# Design review: a minibinder against rubrerythrin

The target is a rubrerythrin from Bacillota, possibly a single domain of the full protein. Its site is a mostly helical surface, with exposed nonpolar side chains bordered by charged ones.

Target sequence: MDYGYYDYGYYIGLVKRLEEYIQDELQDSAYYKELAKLAPTDFSKEIILGFSQDEAMHAENFQRTYYMITGRYYMPGPIEPIVISDYEDALKQRVLAETRDYKKYGEEYLMAPNKYLKDLFFNTRTVEAQHAMRISILFEED

Starting binder sequence: MTNRELYFAIADAYVAYLETGEEKYYKKILALIKEVGRQNPGAKEAMEKTVEALYELYVAMQNDDDLADDKFGKFQKRFLNLVKAVRAS

The two are predicted to dock like this:
Amino acid sequence: MDYGYYDYGYYIGLVKRLEEYIQDELQDSAYYKELAKLAPTDFSKEIILGFSQDEAMHAENFQRTYYMITGRYYMPGPIEPIVISDYEDALKQRVLAETRDYKKYGEEYLMAPNKYLKDLFFNTRTVEAQHAMRISILFEED
Amino acid sequence: MTNRELYFAIADAYVAYLETGEEKYYKKILALIKEVGRQNPGAKEAMEKTVEALYELYVAMQNDDDLADDKFGKFQKRFLNLVKAVRAS
Repeated sequence: MDYGYYDYGYYIGLVKRLEEYIQDELQDSAYYKELAKLAPTDFSKEIILGFSQDEAMHAENFQRTYYMITGRYYMPGPIEPIVISDYEDALKQRVLAETRDYKKYGEEYLMAPNKYLKDLFFNTRTVEAQHAMRISILFEED
Repeated sequence: MTNRELYFAIADAYVAYLETGEEKYYKKILALIKEVGRQNPGAKEAMEKTVEALYELYVAMQNDDDLADDKFGKFQKRFLNLVKAVRAS
């Protein structure tokens, strides 16, 4: 396949952004594992653990994309320590974070030059939207 | 349907709407939000604001992807406020 010369700059930038995204998703996955420990019910705990699994899957998908571009996997840095002092405040902060990630991956979707990358970012942002909606539902719990 | 069942139905229909862009999912979300309001009269204003934000998102999705991202954030905030208003009522 002949790559257009103008696509080169996009992929250089994308590689750097993917490194950041892989790290962010792994951090978020770990964050949700800790948050699940504070869940007031098994129902909420199972939902939050599902979010952790989804974030880990996003990191895996980004790693595969990173490998396709660079020929190597990104080596992630350590997970930053996670301290959660208030469950409901953490839920509020996670709604904001998922909403920001929705916008971020939406911007990547708009920029993506081919179907593979468009599908990757479209699907990722849709999961972030699902997370934001489901976190909001967790506020219903007593 | 319980409030919880309605909320998850709304969330699932919303995801389907984002995935497909199909008007039938917009209509389904709208009906479910209105049912939340019907079952929870004390949250009527929050329900109406959520309906308004859903409509703004619908219009944005028909016209421009950039506006859709902003309207998603607004819809999400209104949906959260609806859940809270129902809990408080």

The 89-residue binder engages through helices 1 and 4, which converge on target M133 and I137. Around them, binder R4, D12, D69 and R87 form salt bridges. All structures here are computed rather than measured, so every effect on binding is a prediction.

## 1. F to K at position 79

This edit yields a far looser predicted binder than the start, which remains the working design. Binder F79, on helix 4, rests against target M133, S136 and I137, whereas the lysine mutant cannot be placed reliably. Burying a charge in this largely nonpolar patch is the likely cost.

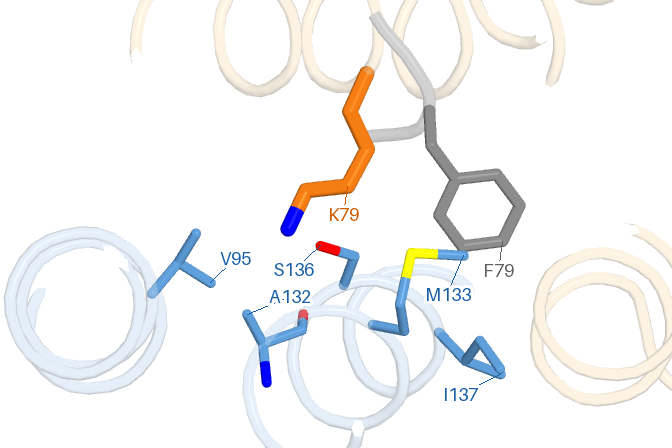
F to K at position 79, overlaid on the earlier pose, with the old side chain gray, the new one orange and target residues including M133, S136 and I137 blue. These views use one predicted model apiece and draw its polar contacts as dashes; the text follows the consensus of the predictions, so the two can differ.

## 2. R to P at position 4

With this proline, the modeled complex appears much less stable than the working design. Binder R4 touches target F43 and forms salt bridges with E140 and E141, while proline only rests against E141. Contacts also rearrange elsewhere. The lost charge pairing may be responsible, as may proline's constraint on the backbone of helix 1.

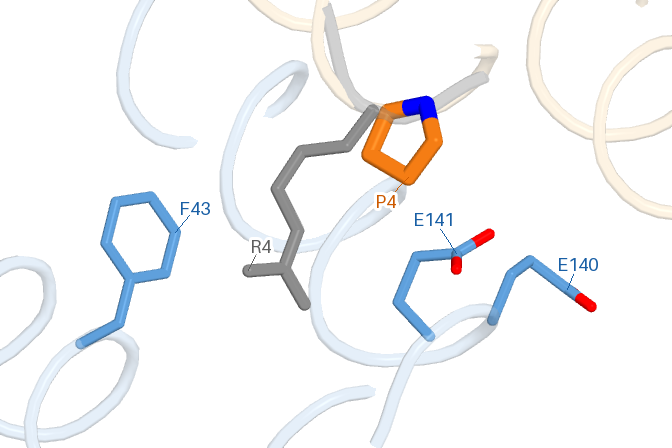
R to P at position 4, beside target F43, E140 and E141.

## 3. Q to W at position 76

The takeaway for tryptophan here is that predicted binding deteriorates sharply. Binder Q76 lies against target A132 and M133 and hydrogen bonds to the M133 backbone. Tryptophan meets target M133, S136 and I137, but the hydrogen bond goes, the pose shifts and binder F75 leaves target M133. The ring seems too large for this central position.

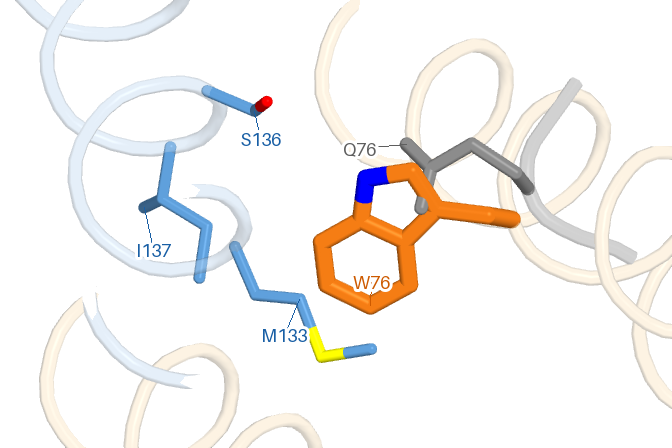
Q to W at position 76, with the old binder overlaid on the new pose, near target M133, S136 and I137.

## 4. L to F at position 80

Applied to this binder, the edit is predicted to loosen binding greatly. Phenylalanine keeps leucine's contacts with target S136 and F139 and adds V95. However, binder V83 loses target F139, and on helix 1, R4 and E19 lose target E140 and T126 respectively. The extra bulk probably disturbs how both helices sit.

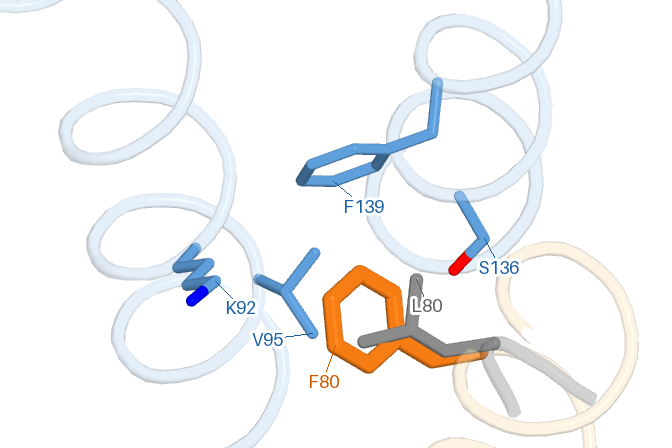
L to F at position 80, among target K92, V95, S136 and F139.

## 5. F to M at position 79

Carrying methionine here, the computed complex appears far less stable than the working design. The new side chain retains target M133 but gives up phenylalanine's contacts with S136 and I137. Together with the lysine mutant, this suggests that the position needs a broad ring as well as nonpolar character.

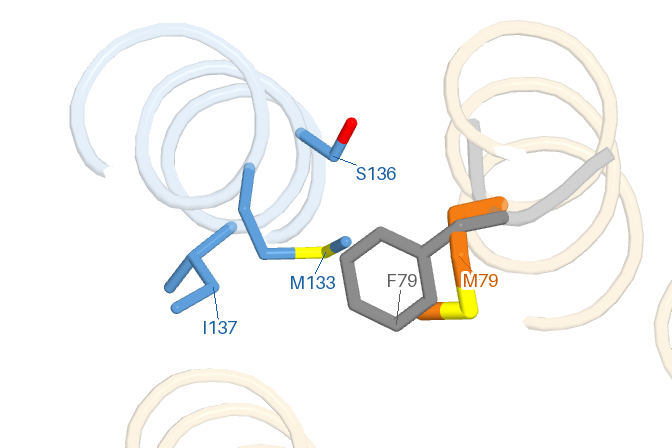
F to M at position 79, facing target M133, S136 and I137.

## 6. D to P at position 65

For this edit, predicted binding improves. Neither residue holds a steady contact with the target, but the neighboring binder D66 now reaches target L110. Proline is often well suited to the beginning of a helix, and it may steady this end of helix 4. The mutant becomes the working design.

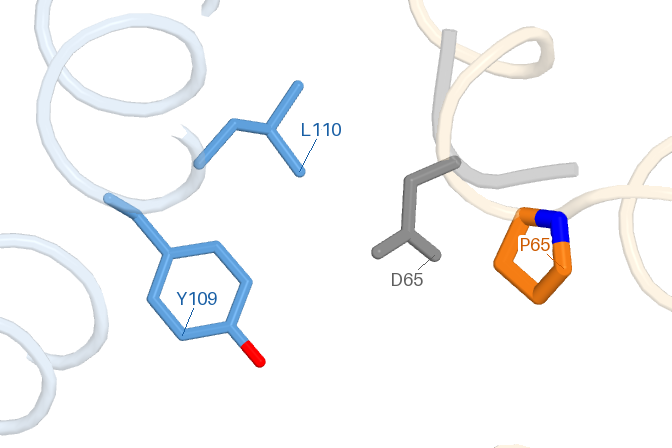
D to P at position 65, near target Y109 and L110.

## 7. F to I at position 75 and V to Y at position 83

Together these edits yield a much looser predicted binder. In the working design, F75 touches target M133 and V83 touches target F139 and E140. The mutant has no dependable bound arrangement. Removing a central ring or crowding the edge with tyrosine could each do harm, and their effects cannot be separated.

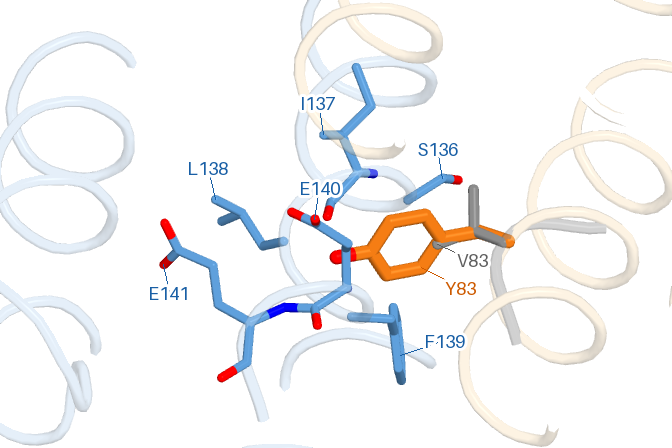
V to Y at position 83, overlaid on the earlier pose, beside target S136 through E141.

## 8. D to E at position 69

With glutamate here, the modeled complex appears far less stable. In the working design, D69 lies against target Y102, whereas the longer glutamate only grazes K103 and E107. It may lose useful packing while bringing its negative charge too near target E107.

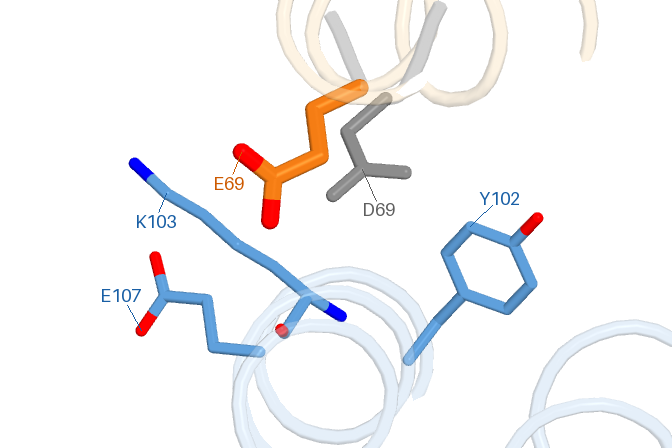
D to E at position 69, with target Y102, K103 and E107.

## 9. L to N at position 80

The result for asparagine is that computed binding deteriorates severely. Binder L80 sits against target S136 and F139, and the mutant finds no convincing placement. Asparagine is similar to leucine in size, so its polar amide is probably what fits poorly beside the target's aromatic ring.

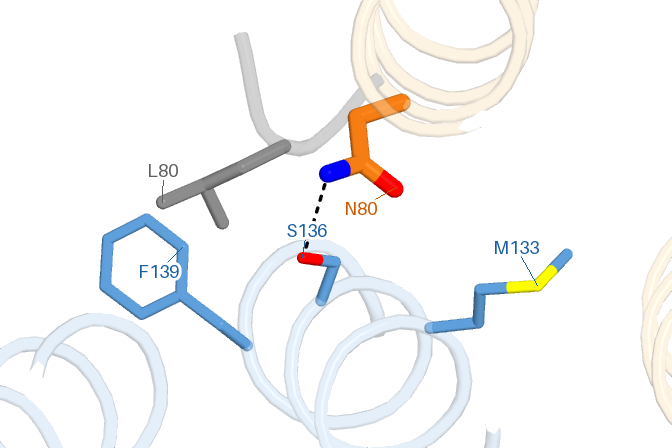
L to N at position 80, near target M133, S136 and F139.

## 10. D to L at position 69

This edit yields a tighter predicted binder. Leucine keeps aspartate's contact with target Y102 and extends across K103, G106 and E107. Elsewhere, binder L18 gains a backbone hydrogen bond to target R125, while binder D66 slips from target L110.

Glycine leaves an opening on the target helix, which a nonpolar side chain can plausibly cover at less cost than either acid. The working design now carries P65 and L69.

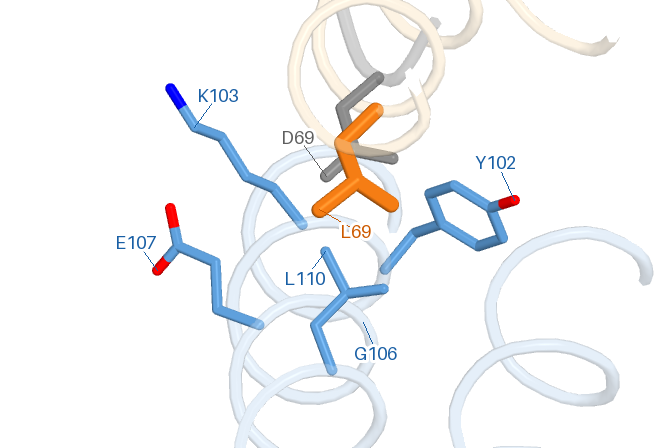
D to L at position 69, with target Y102, K103, G106, E107 and L110.

## 11. F to L at position 72

Carrying this edit, the predicted complex appears less stable than the working design. Binder F72 spans target T99, Y102 and A129, of which leucine retains only Y102. Binder A11, L18 and E19 also lose contacts. The smaller side chain seems to give up packing with little in return.

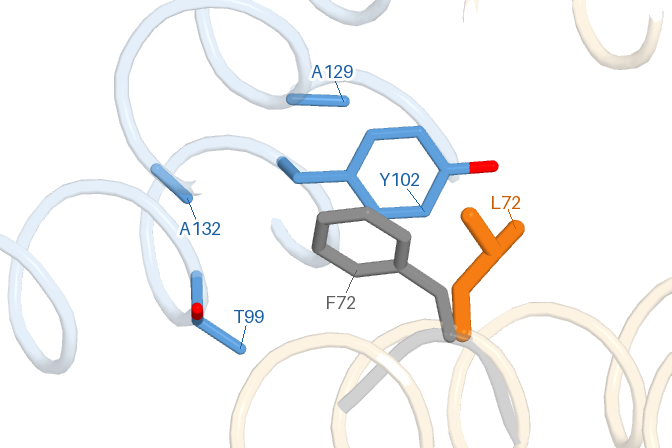
F to L at position 72, among target T99, Y102, A129 and A132.

## 12. D to W at position 66 and F to G at position 72

The takeaway for this pair is that predicted binding improves. Binder D66 only brushes target L110, whereas tryptophan lies across E107, L110 and M111. Glycine surrenders nearly all of F72's packing, but binder L69 gains target L110 and binder Q76 gains target A129.

The new tryptophan surface may outweigh the lost ring, or glycine may let the helix settle in a way leucine does not. Neither edit is tested alone, so the gain belongs to the pair. Both enter the working design.

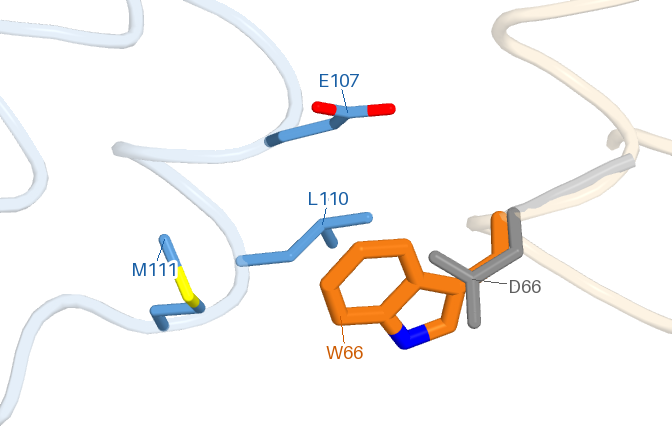
D to W at position 66, beside target E107, L110 and M111.

## 13. Q to Y at position 76

Tyrosine here is expected to yield a far looser binder. In the working design, Q76 hydrogen bonds to target T99 and fits against A129, A132 and M133. The mutant cannot be positioned with confidence. As with tryptophan, a rigid ring seems a poor substitute for a slender polar side chain.

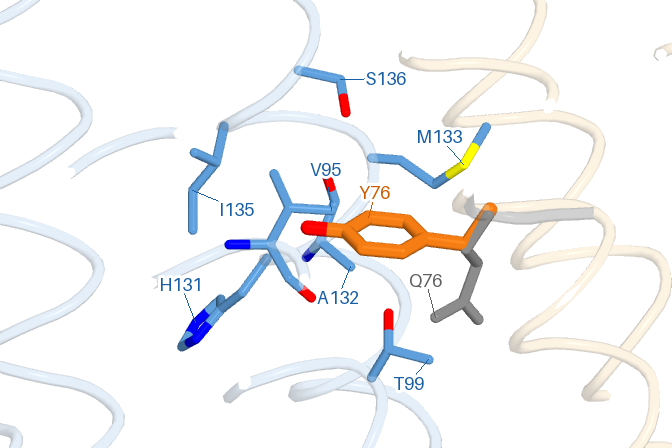
Q to Y at position 76, overlaid on the earlier pose, near target residues including T99, A132 and M133.

## 14. D to S at position 12

With serine here, the modeled complex appears about as stable as the working design. Binder D12 forms a salt bridge with target R134, while serine makes no lasting contact, and binder F8 loses that arginine too. The bridge may add little because water competes for both charges. The working design keeps D12.

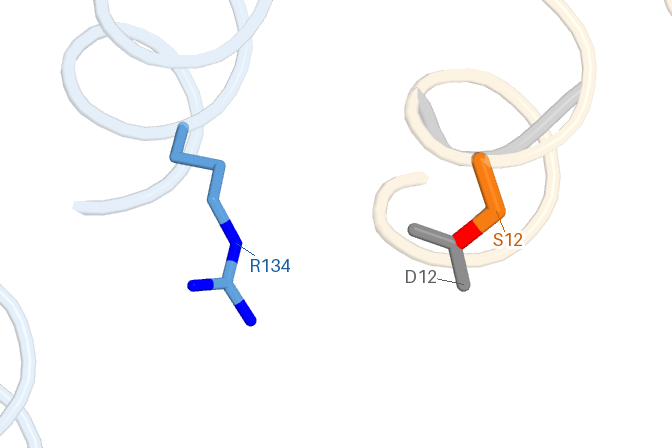
D to S at position 12, opposite target R134.

## 15. A to I at position 11 and L to Y at position 18

For these helix 1 edits, predicted binding deteriorates greatly. Isoleucine adds target R134 to alanine's contact with M133. Tyrosine meets target F122 and T126, replacing leucine's backbone hydrogen bond to R125. The pose shifts, and binder Y7, E19 and P65 lose contacts. Added bulk may push the binder out of register, though either edit could be responsible.

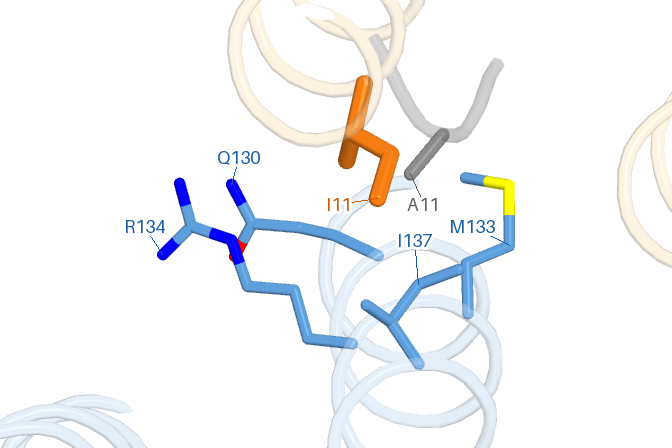
A to I at position 11, with target Q130, M133, R134 and I137.

## 16. L to A at position 80 and R to K at position 87

These edits yield a binder predicted to be roughly equivalent to the working design. Alanine only skims target V95, S136 and F139, which leucine covers. Lysine trades arginine's salt bridge with target E88 for one with D142 and a hydrogen bond to the F139 backbone.

Alanine may be easier to accommodate than phenylalanine or asparagine, or lysine may offset a loss. Neither edit is carried forward.

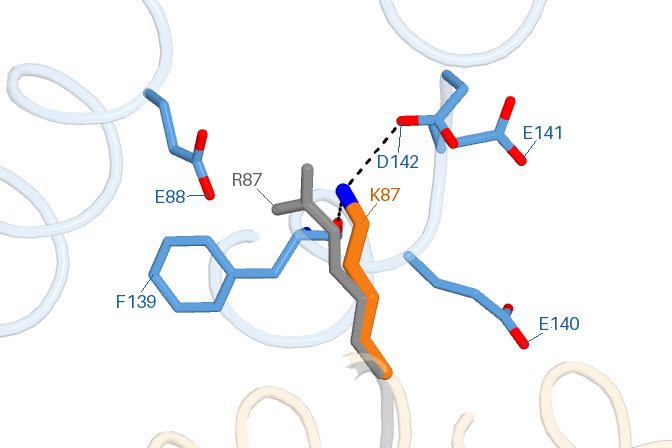
R to K at position 87, near target E88 and F139 through D142.

## 17. D to W at position 70

Carrying this tryptophan, the computed complex appears about as stable as the working design. Binder D70 scarcely reaches target K103, while tryptophan leans against it. A flexible lysine at the rim probably offers a large ring little burial. The edit is not retained.

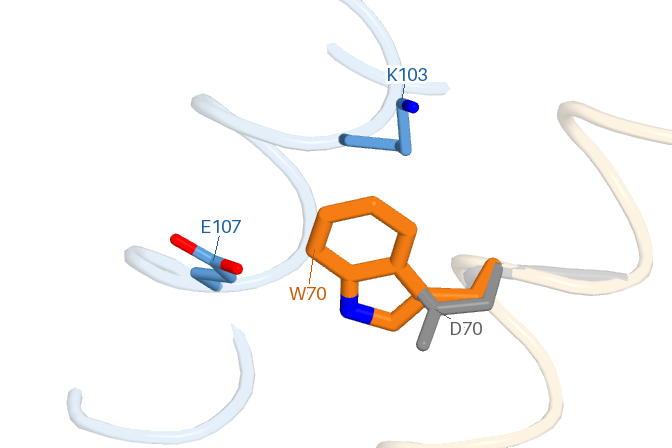
D to W at position 70, beside target K103 and E107.

## 18. F to E at position 8

The result for glutamate is that predicted binding holds roughly steady. Binder F8 contacts target F43, I47, R134 and I137. Glutamate keeps only I137, and binder D12 loses its bridge to target R134. The contacts do not explain why this costs so little. The working design keeps F8.

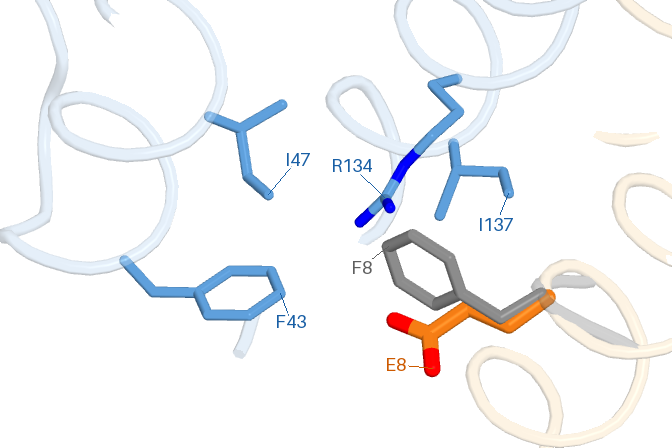
F to E at position 8, among target F43, I47, R134 and I137.

## The best design

The best of the series is mutant 12, whose predicted binding is far better than the start's. It carries D to P at position 65, D to W at position 66, D to L at position 69 and F to G at position 72, all on helix 4. Its interface is modeled with confidence.

Final binder sequence: MTNRELYFAIADAYVAYLETGEEKYYKKILALIKEVGRQNPGAKEAMEKTVEALYELYVAMQNDPWLALDKGGKFQKRFLNLVKAVRAS

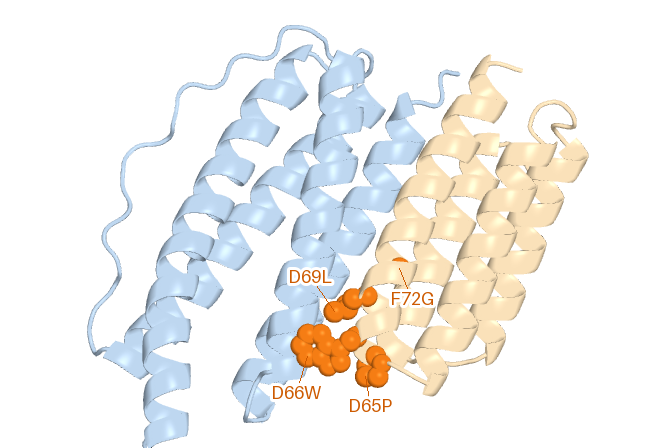
The whole final complex, with the target pale blue, the binder pale orange and side chains that differ from the start as orange spheres.

## What this target wants from a binder

The predictions favor a closely fitted center around target M133, S136 and I137. Binder position 79 does best with phenylalanine, and position 76 with glutamine rather than an aromatic ring. Leucine suits binder position 80 beside target F139, with alanine tolerated in the company of binder K87.

They also favor nonpolar coverage of the target helix from Y102 to M111. On the binder, that means leucine rather than an acid at 69, proline at 65, and tryptophan at 66 paired with glycine at 72. Binder positions 8, 12 and 70 appear more forgiving, though each is tested with only one substitution.

The models disfavor proline at binder position 4, lysine or methionine at 79, phenylalanine or asparagine at 80, and leucine in place of F72. The paired edits at 75 and 83, and at 11 and 18, also fare poorly. Added bulk near the center is best avoided, since the contacts it gains in the models tend to come with losses elsewhere.